# Side-chain changes in a minibinder against acyl carrier protein

This site on bacterial acyl carrier protein posed a problem of mixed chemistry. Aspartates and glutamates, which are costly to take out of water without a polar partner, lay beside methionine, leucine and aromatic side chains, which tend to favor burial. A 92-residue minibinder had to meet both kinds of surface at once. All structures here were computed, and every verdict on binding came from calculation rather than experiment.

Target sequence: MTDQDIRQAISEELERIAPDIDFGAVDPTSDLREELDIDSMDFLNFITALHQRLGIDIPELDYPKLTTLDGAAAYVAKTLGESAA

Starting binder sequence: SREELRRLVAEYYRLDRYMLRLRKALSKVPEEDLEEVERKALEAIERMKSLIPKLIKVTGDPKAPAVVAARIAIHGLESAIAKAKARIAAQQ

Computed backbone of the complex, before any changes:
Amino acid sequence: MTDQDIRQAISEELERIAPDIDFGAVDPTSDLREELDIDSMDFLNFITALHQRLGIDIPELDYPKLTTLDGAAAYVAKTLGESAA
Amino acid sequence: SREELRRLVAEYYRLDRYMLRLRKALSKVPEEDLEEVERKALEAIERMKSLIPKLIKVTGDPKAPAVVAARIAIHGLESAIAKAKARIAAQQ
Repeated sequence: MTDQDIRQAISEELERIAPDIDFGAVDPTSDLREELDIDSMDFLNFITALHQRLGIDIPELDYPKLTTLDGAAAYVAKTLGESAA
Repeated sequence: SREELRRLVAEYYRLDRYMLRLRKALSKVPEEDLEEVERKALEAIERMKSLIPKLIKVTGDPKAPAVVAARIAIHGLESAIAKAKARIAAQQ
């Protein structure tokens, strides 16, 4: 998957949690929970959706790495690259 | 019991929303207010930590969604405290 494909998948799953997102206005380094006013259960649902969609395992210790768009994209790219090895 | 689980989950949601407000406050907190906002944040962390064993007991599951979400909330607020302190230290 390209970086653009990864970011598209992340955005689609976030839209399910917060359907009014204007992604052009979201700072990709800002905390998604604060930016999108989502609670911790919604964040857990987002991570669960990424696992199911992309077939990646996301250990709970890694959840803080997915709190920004850039962090989530980097995590997915790294994890998919490891799976290909 | 079912009523006990409902009560604990309601308390979880109320506390989680408060902790999100504290995260937002910490992101903008000026130096003169840091100690007070941090005190509130540490108190909220302890309250959420006290819910976890109760949620585990009533659900029978240490991986129940509310338990995992409670840990997410705790780590998020702990990270926000550390980030606020680092930001303020860098301004000195």

In the starting model, helices 1 and 3 of the binder faced the target. From helix 1, Y13 lay against target M41, D16 hydrogen-bonded to target S40, and L20, R23 and K24 met the charged stretch from target D31 to D37. From helix 3, V68, A69 and I72 covered the area around target S40 and L44, while R71 formed a salt bridge with target E60. Each mutant was made from, and compared with, the best design up to that point, called the working design.

Mutant 1. S27Y, in helix 1, left predicted affinity about the same. The binder's serine only grazed target E34, and the much larger tyrosine did likewise. The ring found no new partner, and the change was not kept.

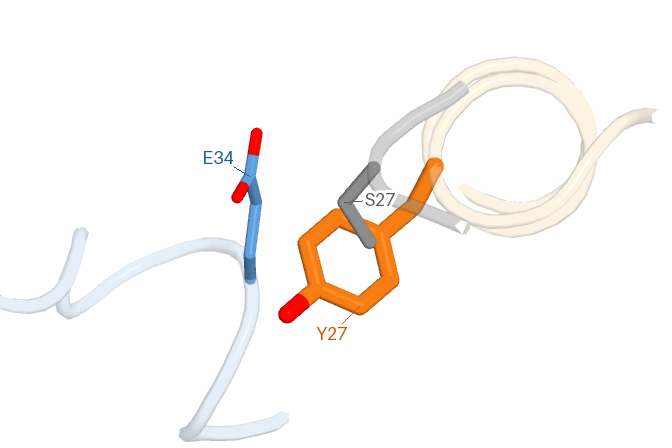
S27Y beside target E34, with the old side chain in gray, the new one in orange and the target residue in blue. The close-ups each come from a single predicted structure, whose polar contacts are dashed; the text counts only contacts that most of the models share.

Mutant 2. I72Q, in helix 3, gave a far poorer predicted binder. The isoleucine had nestled among target S40, F43, L44 and Y63, whereas the mutant could not be placed on the target with confidence. Glutamine's amide needs hydrogen-bond partners, which this largely nonpolar patch probably could not supply. I72 stayed.

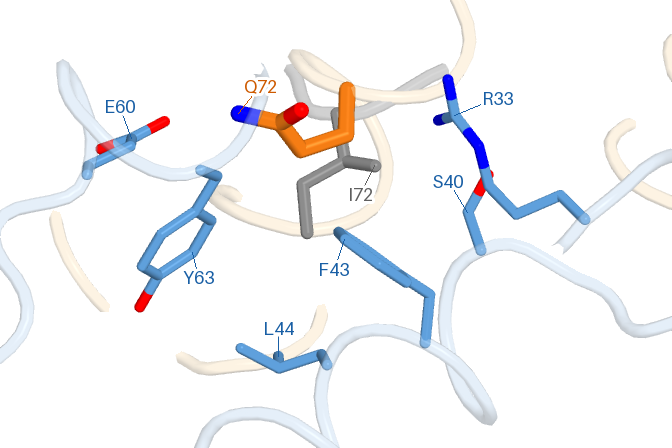
I72Q among target R33, S40, F43, L44, E60 and Y63.

Mutant 3. V68H, a turn earlier in helix 3, scored far below the working design. Valine had rested against target L44, but with histidine no reliable arrangement of the complex emerged, so its contacts could not be read. A larger, polar ring was plausibly a poor match for the leucine. The change was dropped.

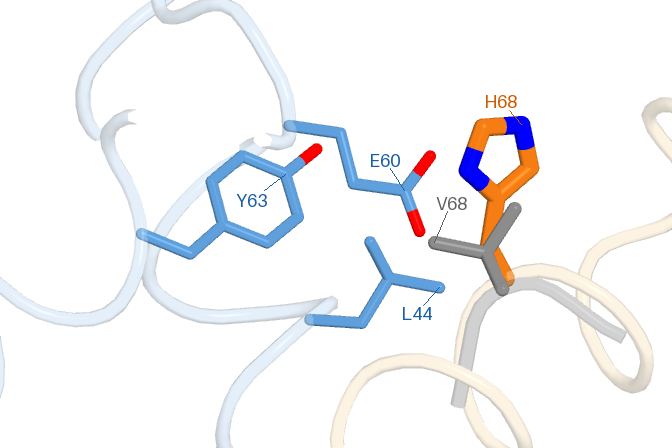
V68H near target L44, E60 and Y63.

Mutant 4. R17K, in helix 1, scored about level with the working design. Neither arginine nor lysine held a persistent contact with the target, and the exchange preserved the positive charge, so there was apparently little to gain or lose. R17 was retained.

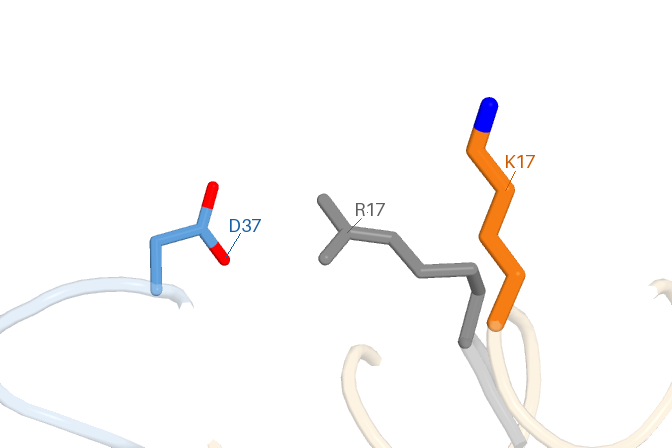
R17K with target D37.

Mutant 5. Y12W, in helix 1, made no appreciable difference to predicted binding. Tyrosine had brushed target S40 and M41, and tryptophan settled more fully against M41. However, the binder's neighboring Y13 lost its own contact with that methionine. One aromatic contact seemed to have been traded for another, a reason to inspect the neighbors of any changed residue. Y12 remained.

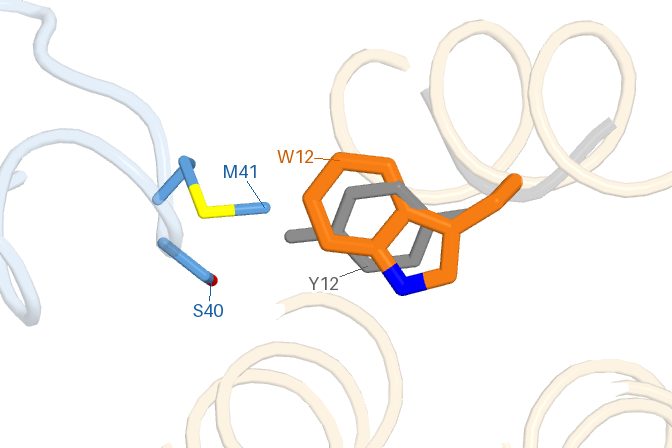
Y12W beside target S40 and M41.

Mutant 6. M19F, in helix 1, was inferior by the score. Neither side chain engaged the target consistently, so the contacts did not explain the loss. A rigid ring may have disturbed the binder's own packing, but that was conjecture. Methionine was kept.

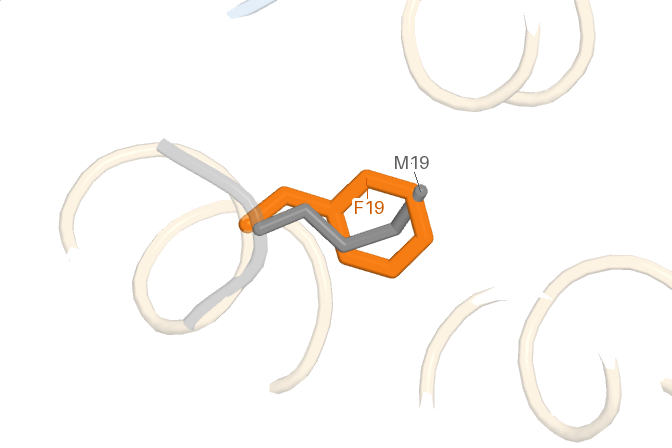
M19F, with no target residue near enough to be drawn.

Mutant 7. With L20F, in helix 1, predicted affinity fell. Leucine had leaned on target D37, while phenylalanine spread across the target loop at D37, I38 and D39. Touching more of the target was no advantage here, perhaps because the ring screened acidic groups from water without offering them hydrogen bonds. The working design kept L20.

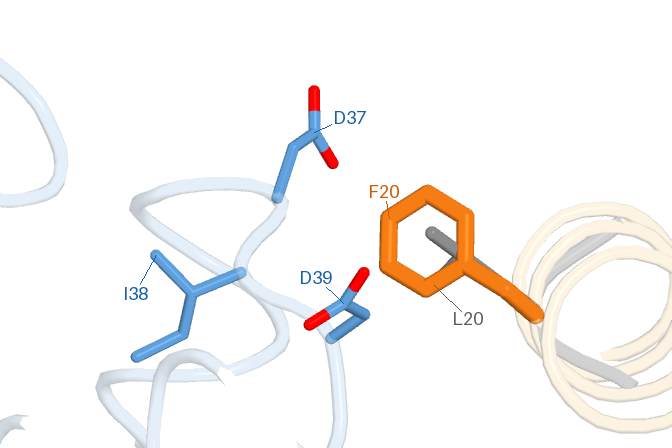
L20F with target D37, I38 and D39, the old binder overlaid on the new pose.

Mutant 8. A10E, in helix 1, was predicted neither to strengthen nor to weaken binding. Alanine had no lasting contact with the target, and glutamate made none either. The added negative charge presumably sat too far from the acidic surface to matter, and it was not carried forward.

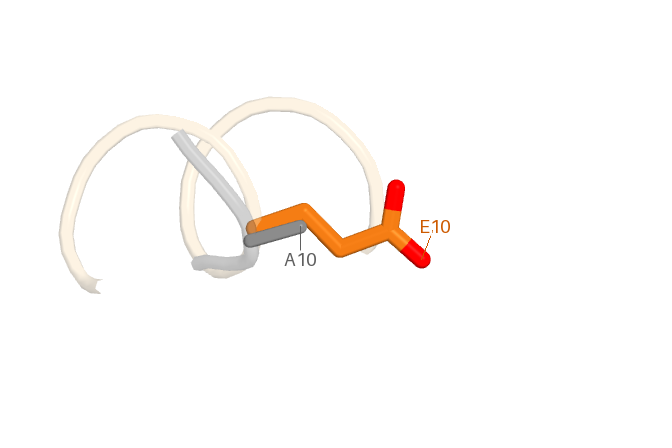
A10E, with no target residue within drawing distance.

Mutant 9. A66V, in helix 3, gave a better predicted binder. Valine, like alanine before it, made only glancing contact with target M41. Elsewhere, binder R23 gained packing against target E34, and binder R71 lost its packing against target E60. The local contacts did not clearly explain the gain, though the extra bulk may have adjusted how the helices sat on the target. A66V became part of the working design.

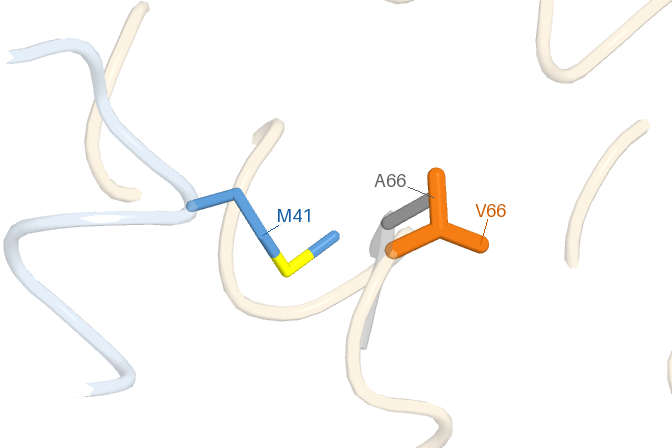
A66V beside target M41.

Mutant 10. I72Y, in helix 3, was predicted to weaken binding greatly. Tyrosine kept isoleucine's contacts with target S40, F43 and Y63, lost the one with L44, and reached out to target R33 and T67. The long, flat ring probably could not fill the space as the compact isoleucine had. Together with I72Q, this suggested that both shape and nonpolar character mattered here. The change was rejected.

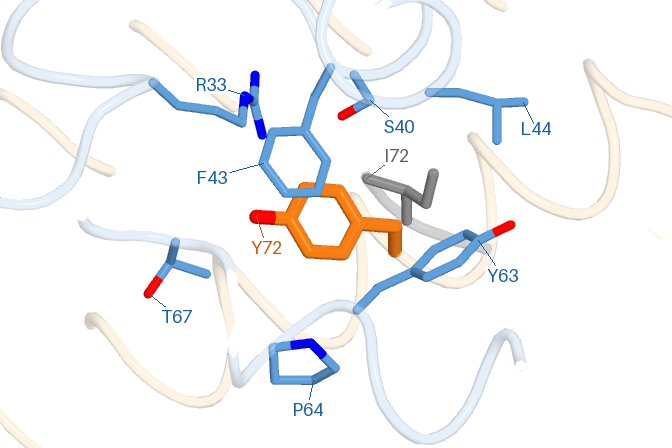
I72Y among target R33, S40, F43, L44, Y63, P64 and T67.

Mutant 11. V68I, in helix 3, scored on a par with the working design. Isoleucine lay against target L44 just as valine had. Set beside V68H, this implied that the position accepted a branched aliphatic side chain but had no use for the extra carbon. V68 stayed.

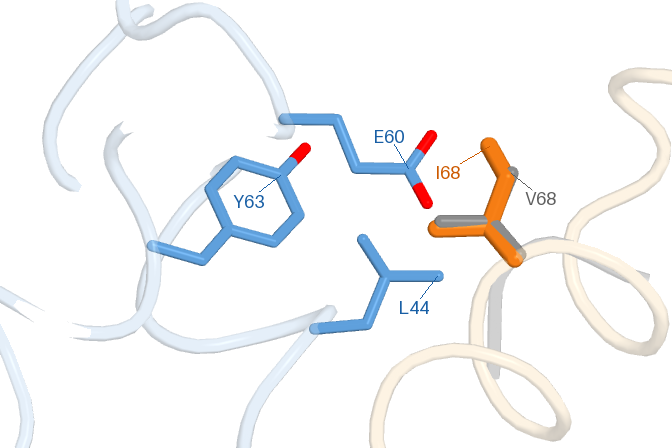
V68I near target L44, E60 and Y63.

Mutant 12. With R23M, in helix 1, predicted affinity rose sharply. Arginine had formed salt bridges with target D31 and E34, but it had also pressed against the positively charged target R33. Methionine gave up the bridges and simply lay against E34. Around it, binder D16 gained packing against target S40, binder R17 formed a salt bridge with target D37, and binder L20 reached target R33. Relief of the repulsion probably let helix 1 settle more closely, which would outweigh the lost bridges. R23M joined A66V in the working design.

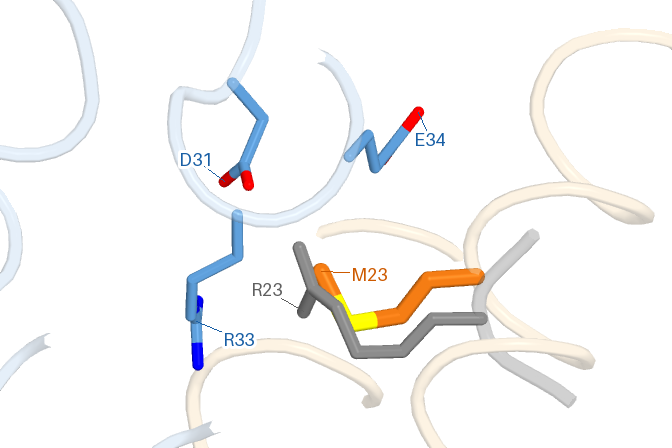
R23M with target D31, R33 and E34.

Mutant 13. L20M, in helix 1, scored below the working design. Leucine by now touched target R33, E34 and D37, whereas methionine lay along D37, I38 and D39, as phenylalanine had. The binder also lost the packing of D16 against target S40, the salt bridge from R17 to target D37, and a hydrogen bond that S27 had been making to target E34. Both replacements at this position thus shifted toward the same loop, which suggested that leucine's shape seated the helix better. L20 was retained.

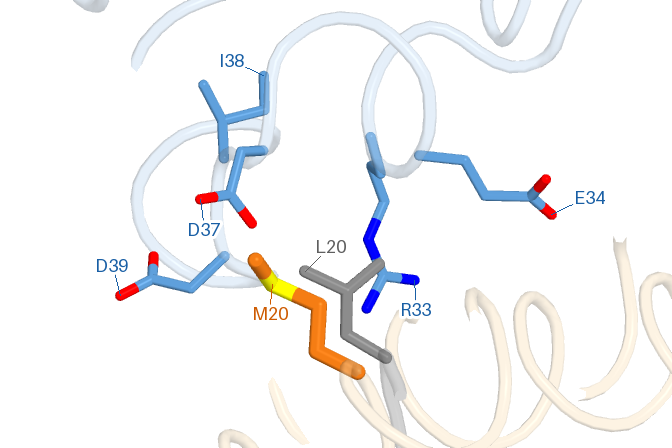
L20M among target R33, E34, D37, I38 and D39.

Mutant 14. D16H, in helix 1, was far inferior by the score. Aspartate had sat close to the like charge of target D39, but it had also fitted against target S40 and hydrogen-bonded to both its backbone and its side chain. With histidine, the binder's placement became uncertain. The hydrogen bonds were probably worth more than the repulsion cost, in contrast to the balance at binder position 23. The change was discarded.

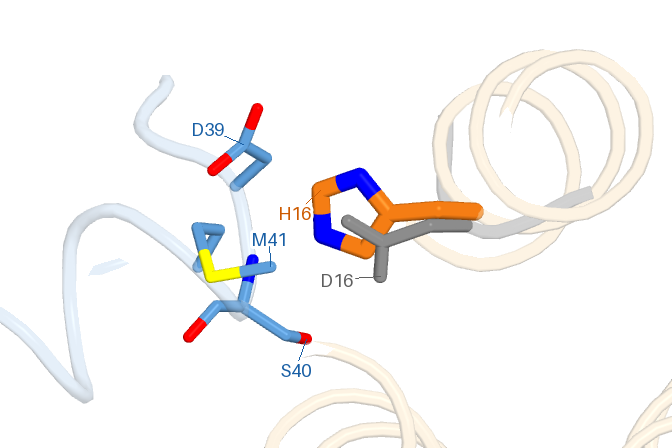
D16H with target D39, S40 and M41, the mutant overlaid on the earlier design's pose.

Mutant 15. With P65M, in helix 3, predicted affinity held roughly steady. Proline had only skimmed target M41 and L44, and methionine made fuller contact with both, but the hydrogen bond from binder S27 to target E34 disappeared. The gain and loss may have cancelled, or both may have been small. P65 remained.

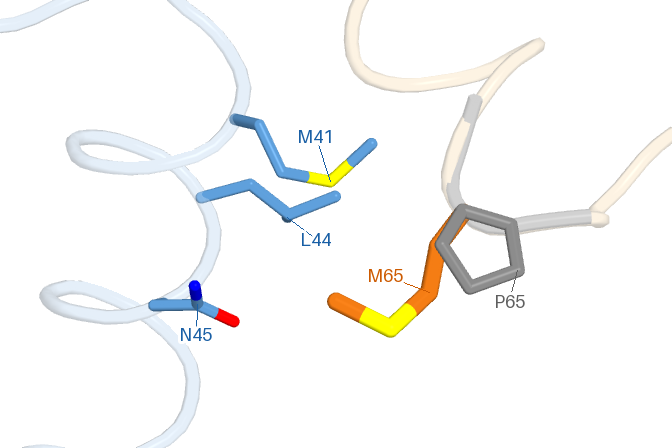
P65M near target M41, L44 and N45.

Mutant 16. D16I, in helix 1, made a much poorer predicted binder. Isoleucine's side chain could not replace aspartate's hydrogen bonds to target S40, and no dependable model of the complex was obtained. Since a polar ring and a branched hydrocarbon had both fared badly, the position appeared to need a short hydrogen-bond acceptor such as aspartate. D16 was kept.

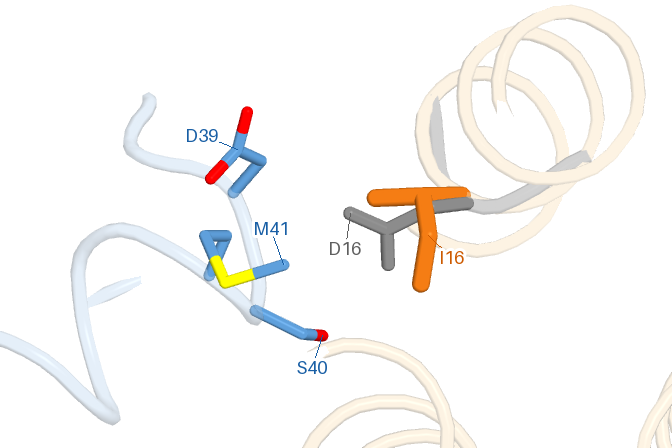
D16I with target D39, S40 and M41, the mutant superposed on the earlier design's pose.

The best design overall carried A66V and R23M. It was a far better predicted binder than the starting design, and its interface was modelled with confidence.

Final binder sequence: SREELRRLVAEYYRLDRYMLRLMKALSKVPEEDLEEVERKALEAIERMKSLIPKLIKVTGDPKAPVVVAARIAIHGLESAIAKAKARIAAQQ

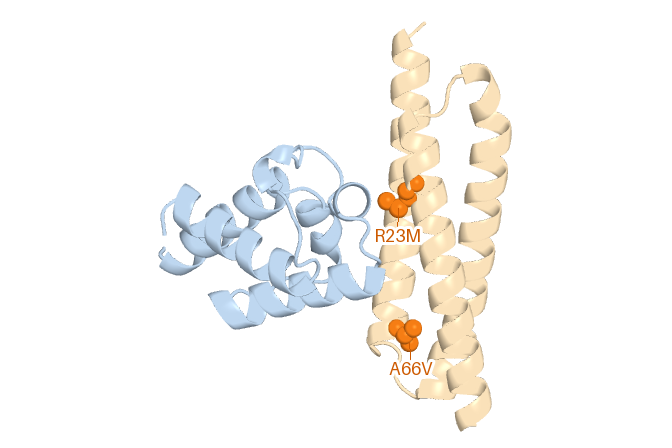
The whole final complex, with the target in pale blue, the binder in pale orange and the changed side chains, V66 and M23, as orange spheres.

For this target, the predictions favored a polar anchor beside a closely fitted aliphatic patch. The anchor was binder D16, hydrogen-bonded to target S40 despite the nearby D39. The patch centered on binder I72, against target F43, L44 and Y63, with valine or isoleucine at binder position 68 covering L44. Valine was preferred to alanine at position 66, and in the final model it lay against target M41, as did binder Y13 and A69, which were never varied.

Along the target's charged stretch, the predictions favored leucine at binder position 20 and uncharged methionine at 23, with binder R17 and K24 pairing with target D37. They argued against a positive charge beside target R33, even on so acidic a protein, and against giving up the aspartate at 16. They also disfavored polar or ring-bearing replacements at 68 and 72, phenylalanine at 19, and side chains at 20 that strayed toward target I38 and D39. Added contact alone did not raise predicted affinity: the favored side chains were those that matched the shape and charge of their immediate neighbors.